# An antibody Fv against a bacterial SCP2 domain

A helical methionine, flanked by a phenylalanine and an arginine, marked the site on this target, an SCP2 domain-containing protein from Actinomycetota. The binder was an antibody Fv with a heavy chain (HC) and a light chain (LC).

Target sequence: MNDTRTIQFRVVMAKNDERVDGPDDADTVATIAKADAAMDPTVAFMRGKLKITGPTGPLFDALSSGRAAEVIARLLAG

Starting Fv: VH: EVQLVESGGGLVQPGGSLRLSCAASGFTSSNPYIHWVRQAPGKGLEWVGALIPDGFELYNSNLKSRFTISRDTSKNTVYLQMNSLRAEDTAVYYCARGSDNPEDLPFQYWGQGTLVTVSS VL: DIQMTQSPSSLSASVGDRVTITCRASESISIYLSWYQQKPGKAPKLLIYNADNLQSGVPSRFSGSGSGTDFTLTISSLQPEDFATYYCKQDESYEQTFGQGTKVEIK

Predicted complex (target, then binder):
């Protein structure tokens, strides 16, 4: 992995209730609603449910390594 | 209208390599997700893999060590590079795509297929 | 990966018959199942997406139902042009998988 860029994940549990992993100044921020958070994250991204700001590279690295699935599942569980 | 045309099939010996092409015409970049699906003679359909924009590659877990999907950014063409070919890779290879909405995963568009025969 | 099992593997029916084909997933796929028709020598054609949505241009005698693990494709009145093999595909995982197919023969 050659990408030094950072990523933050957010699971939106309710209005004004987000669970967050990663730095607040991350290059990429990936956000998913609670209702979609059990979905395969790659599929969620393809279906527009996992939304990002910033470059796609950090997200794709996290998807391919399994880290995105692990982080989102942890955030969903609490 | 989007048209998908596969090419590059043919006869190849076991252990050999072959590169298939999927040319998209009528493509507007609204759905760039191109999938490869294969069908051995008399058998069912098997998803091979997909290329997602910015070079994110997805593969059937049984094939990922031998197959690579790539794209020529200067063309509307996606490639399937197949290495270390075996007799069981003999199949018609299709490229396929969802609707013009990139969120749609069901395959609305299919090419005509290109036959790969792996035989001595 | 998610295994898709179709039933039956083949069937024969008369014109006008009601035909049902089932597809079972090894784990829940919610509604993310599509059905395809394939005639000999041709590429597959999308019939139904997201379990029960009829693709544009597909005759209304085709319908889909189900959610979770059990799904059904129904042809309400079989026509001669419906001779084909039918496949389901799960779209829940990125590694998409097809059922093994159901061959429908017209008597």

Numbering runs sequentially along each chain rather than following an antibody scheme, and residues without HC or LC belong to the target. However plausible, the structures and binding effects were computed, not measured.

At the start, HC Y33, HC I52 and HC L105 surrounded M46. HC D54 hydrogen-bonded to T56 and touched F60, while HC F56 lay against F60 and L63. HC L58 and LC Y94 met T42. LC Y32 rested on R47, to which LC D91 made a backbone hydrogen bond.

## Step 1: LC E92H

LC E92H came out ahead of the starting design in the prediction and became the running best. In CDR-L3, histidine only grazed D40, V43 and R47, as glutamate had. The gains lay elsewhere: HC Y33 hydrogen-bonded to the M46 backbone, and LC D91 formed a salt bridge with R47. Removing a negative charge near D40 may have let the loop settle more comfortably.

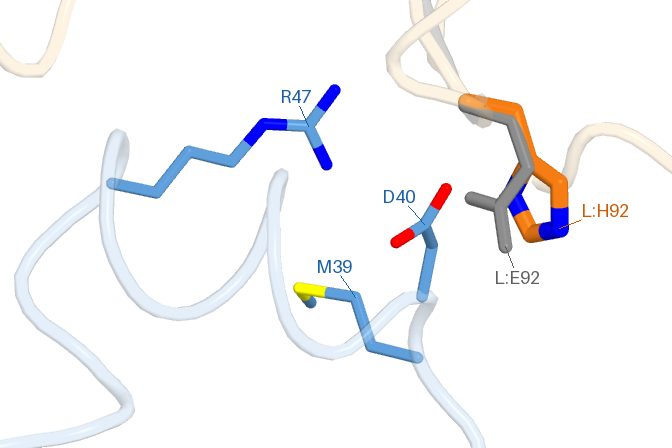
LC E92H near M39, D40 and R47, with the old side chain gray, the new one orange and target residues blue. In every panel, a dashed line is a polar contact in that particular model; the discussion ignores those that don't recur across predictions.

## Step 2: LC D91E

LC D91E was predicted to be tolerated, with no real gain, and the running best stood. The longer acid kept the backbone hydrogen bond to R47 but lost the salt bridge, suggesting that this ion pair contributed little.

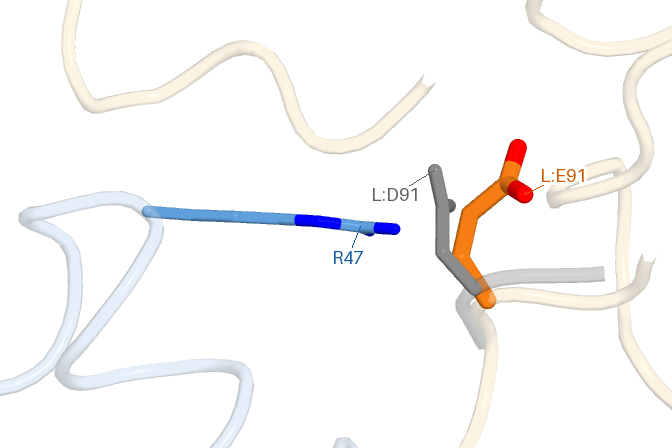
LC D91E beside R47.

## Step 3: HC Y33Q

With HC Y33Q the modelled interface improved, and the replacement was carried forward. Like tyrosine, the CDR-H1 glutamine packed against M46 and hydrogen-bonded to its backbone. The unchanged contacts did not explain the gain, although a slimmer, flexible side chain might have made that bond more easily.

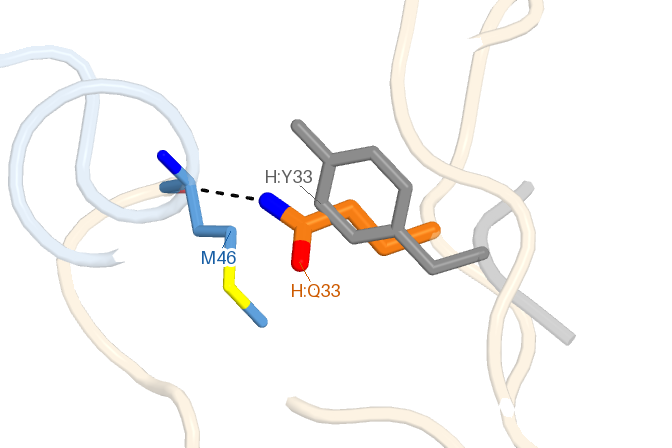
HC Y33Q beside M46.

## Step 4: HC D54N and HC P102I

Combining HC D54N with HC P102I gave a poorer predicted binder, and neither was kept. In CDR-H2, HC D54 had by now been packing on both T56 and F60, whereas asparagine reached only T56. In CDR-H3, isoleucine settled on G48, where proline had brushed M46, R47 and G48. LC Y32 also lost a hydrogen bond to R47. Either the lost contacts or the removal of a loop-stiffening proline could have been responsible.

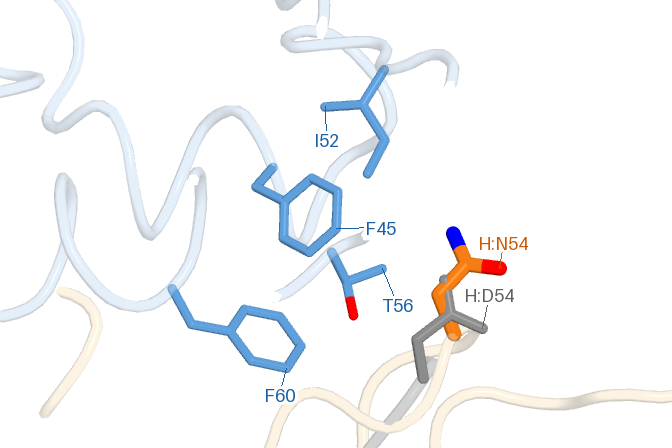
HC D54N among target residues F45, I52, T56 and F60.

## Step 5: HC D54L

The predicted effect of HC D54L alone was negative, so the step 3 design remained the running best. Leucine kept T56 but gave up F60. HC F56 gained contact with F45, while HC L105 came away from M46 and R47. In this background the replacement seemed to shift the fit at the expense of the centre of the site.

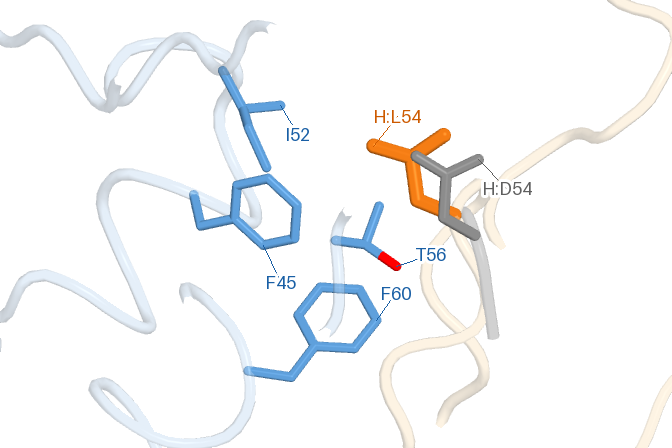
HC D54L among target residues F45, I52, T56 and F60.

## Step 6: HC P32Y, HC D54L, LC Q55E and LC Y94P

Together, HC P32Y, HC D54L, LC Q55E and LC Y94P were predicted to be advantageous, and all four entered the running best. Neither HC position 32 nor LC position 55 touched the target steadily, before or after. HC L54 again gave up F60, but this time packed on F45 as well as T56, a suitable setting for leucine. In CDR-L3, the compact LC P94 met D40, T42 and V43, where tyrosine had met only T42. HC E103 exchanged its packing and salt bridge with K49 for contacts with R47 and G48.

No single replacement could take the credit, but the cost of HC D54L evidently depended on its company or was outweighed by it.

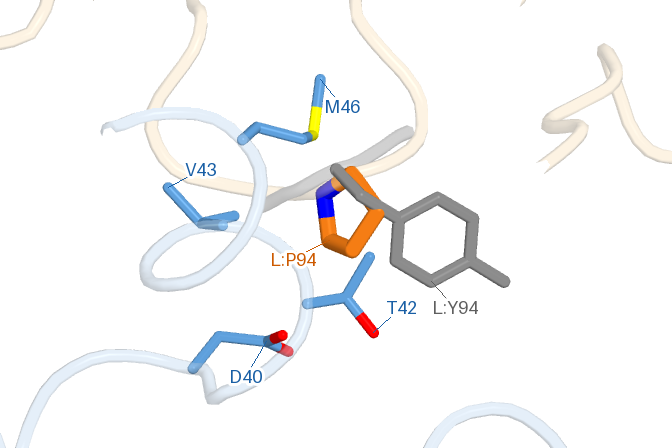
LC Y94P near D40, T42, V43 and M46.

## Step 7: HC G55Y and HC L58W

HC G55Y with HC L58W came out far behind in the prediction and was discarded. The variant could not be placed reliably on the target, so its contacts were unknown. Previously HC G55 had just skimmed F60, and HC L58 had lain against T42 and M46. Two large rings may have overfilled this space, or CDR-H2 may have needed the backbone freedom of glycine.

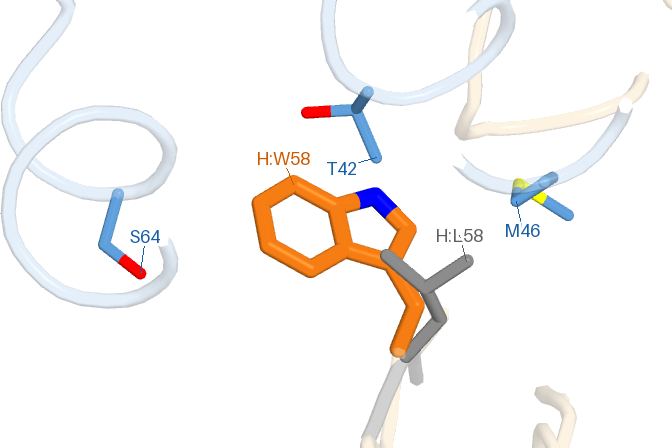
HC L58W near T42, M46 and S64.

## Step 8: LC Y32D and LC S93L

The pair LC Y32D and LC S93L was predicted to be severely damaging and was dropped. Again, no convincing binding arrangement emerged. LC Y32, in CDR-L1, had both packed on R47 and hydrogen-bonded to it, while LC S93 had only brushed V43. Aspartate complements arginine in charge but offers no broad face for it to lie on. That loss was a plausible cause, though crowding by the leucine could not be excluded.

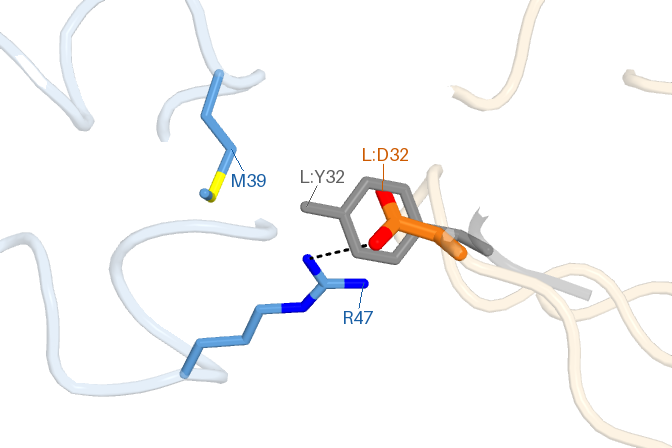
LC Y32D near M39 and R47.

## Step 9: HC G98T and LC D91E

HC G98T together with LC D91E made a better predicted binder, the new running best. HC position 98 had no steady target contact with either residue, and LC E91 again lost the salt bridge to R47 while keeping the backbone bond. HC E103 traded its packing on R47 and G48 for a backbone hydrogen bond to R47 and contact with K49. HC F56 picked up F45, and LC Y32 lost its hydrogen bond to R47.

Since LC D91E had been neutral in step 2, the threonine may have helped by shaping CDR-H3, but it was never tested alone.

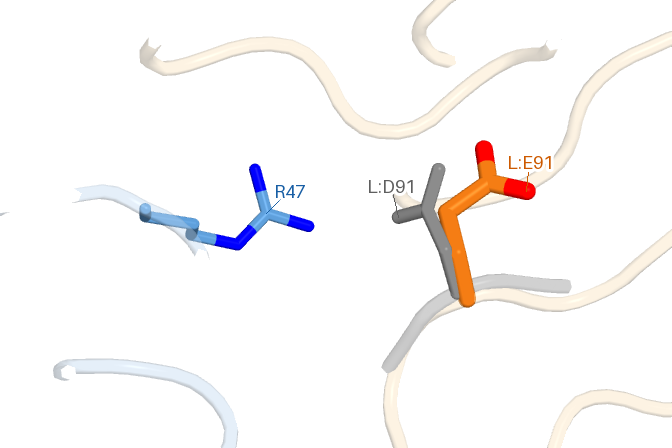
LC D91E beside R47.

## Step 10: HC L105E and LC Y32D

With HC L105E and LC Y32D, the modelled interface deteriorated sharply, and both were rejected. No dependable pose was found. HC L105 had covered M46 and R47, and LC Y32 had supported R47. Two acids might look attractive beside an arginine, but they removed nonpolar packing surface and probably put charge against the methionine. As in step 8, the share due to LC Y32D could not be separated.

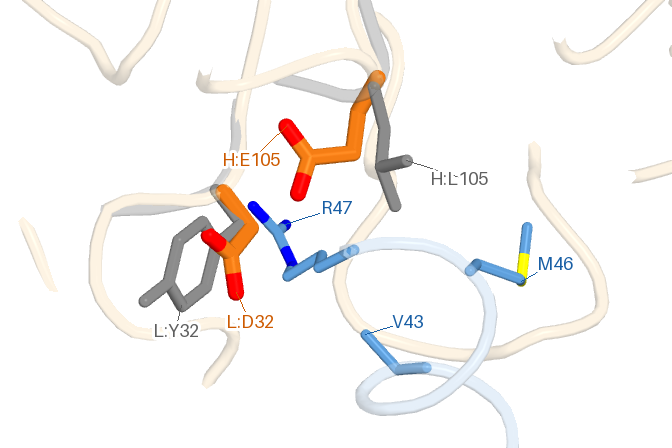
HC L105E and LC Y32D, laid onto the earlier design's pose, near V43, M46 and R47.

## Step 11: HC Q33N and HC F56L

For HC Q33N plus HC F56L the predicted effect was positive, and both joined the running best. The shorter amide preserved the hydrogen bond to the M46 backbone. HC L56 kept F45 and F60 but released T42 and L63, and LC E91 lost its backbone bond to R47. Thinner contacts did not account for the gain, though smaller side chains may have allowed an easier fit.

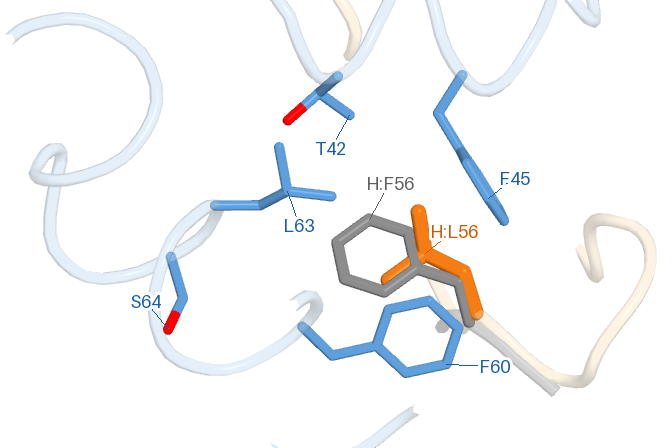
HC F56L among T42, F45, F60, L63 and S64.

## Step 12: HC L56F and LC P94Y

Restoring two starting residues, through HC L56F and LC P94Y, gave a design that came out behind in the prediction and was not kept. Phenylalanine regained L63 alongside F45 and F60, while tyrosine touched only T42, losing D40 and V43. The extra reach to L63 was thus not enough to make the pair worthwhile.

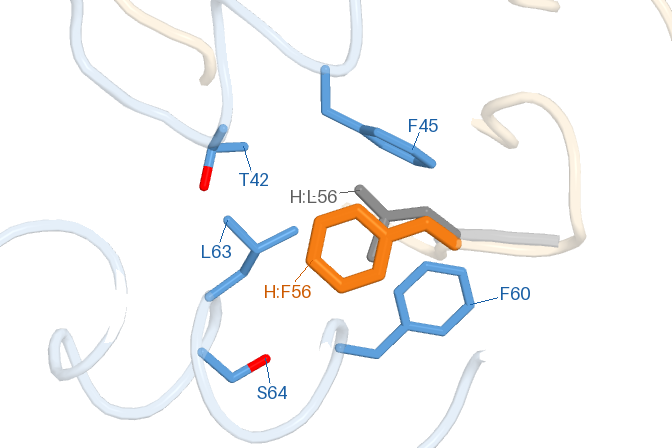
HC L56F among T42, F45, F60, L63 and S64.

## Step 13: HC P53G, HC L54A, LC Y32F and LC P94R

HC P53G, HC L54A, LC Y32F and LC P94R together yielded a much poorer predicted binder, and none was retained. Glycine lost proline's light touch on F45, and alanine merely grazed T56 and F60 where leucine had packed on F45 and T56. LC F32 still supported R47, but LC R94 met only T42.

The damage spread: HC L56 left F45, HC N33 lost its bond to the M46 backbone, and HC E103 swapped its backbone bond to R47 for simple packing. A looser, less bulky CDR-H2 was a reasonable explanation, although no replacement was isolated.

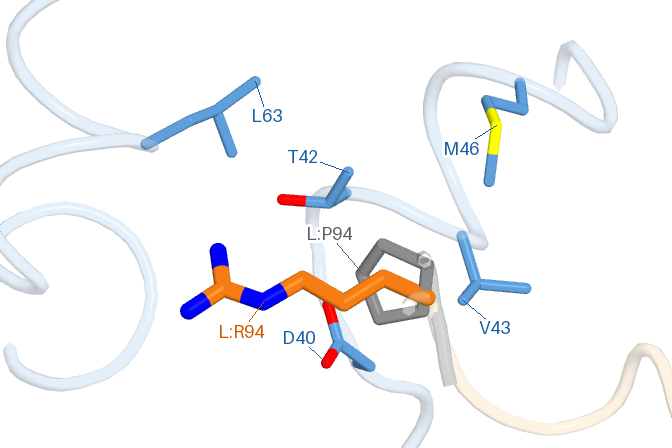
LC P94R near D40, T42, V43, M46 and L63.

## Step 14: LC Y32W

LC Y32W came out level in the prediction, leaving the running best unchanged. Tryptophan lay against R47 as tyrosine had, which suggested that an aromatic face mattered more here than the particular ring.

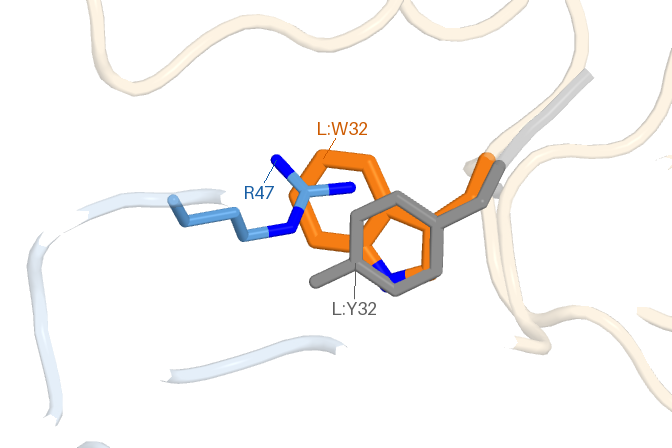
LC Y32W beside R47.

## Step 15: LC P94Y

On its own, LC P94Y was predicted to be tolerated without benefit, and proline stayed. Tyrosine again kept T42 and lost D40 and V43, so those two contacts appeared dispensable. This pointed to HC L56F, alone or in combination with the tyrosine, as the cost in step 12.

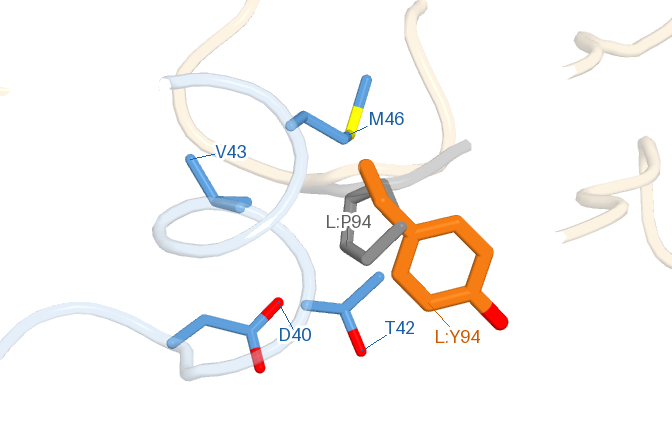
LC P94Y near D40, T42, V43 and M46.

## The final design

The best design overall came from step 11. It was a far better predicted binder than the start, with a confidently modelled interface. It carried HC P32Y, Y33N, D54L, F56L and G98T, and LC Q55E, D91E, E92H and Y94P.

Final Fv: VH: EVQLVESGGGLVQPGGSLRLSCAASGFTSSNYNIHWVRQAPGKGLEWVGALIPLGLELYNSNLKSRFTISRDTSKNTVYLQMNSLRAEDTAVYYCARTSDNPEDLPFQYWGQGTLVTVSS VL: DIQMTQSPSSLSASVGDRVTITCRASESISIYLSWYQQKPGKAPKLLIYNADNLESGVPSRFSGSGSGTDFTLTISSLQPEDFATYYCKQEHSPEQTFGQGTKVEIK

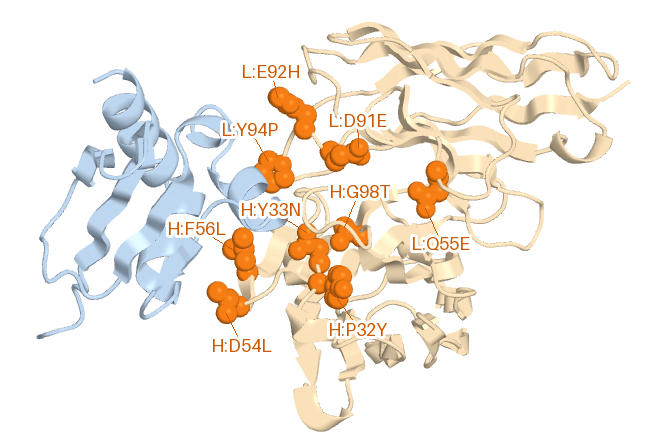
The whole final complex, with the target pale blue, the binder pale orange and side chains that differ from the start as orange spheres.

## What this target wants

The predictions favored aliphatic cover for M46, supplied by HC I52, HC L58 and HC L105, with a small amide at HC 33 bonding to its backbone. Leucines at HC 54 and HC 56 covered the patch of F45, T56 and F60, although the first was unfavorable when introduced alone.

R47 was best served by packing, with tyrosine or tryptophan at LC 32, while its salt bridge to LC 91 appeared optional. HC E103 added a backbone bond to R47 and paired with K49. Near D40, histidine was preferred to glutamate at LC 92, and either proline or tyrosine at LC 94 could cover T42.

The changes to avoid, all judged in combinations, were acids in place of LC Y32 and HC L105, large rings at HC 55 and HC 58, and trimming HC 53 and HC 54 to glycine and alanine.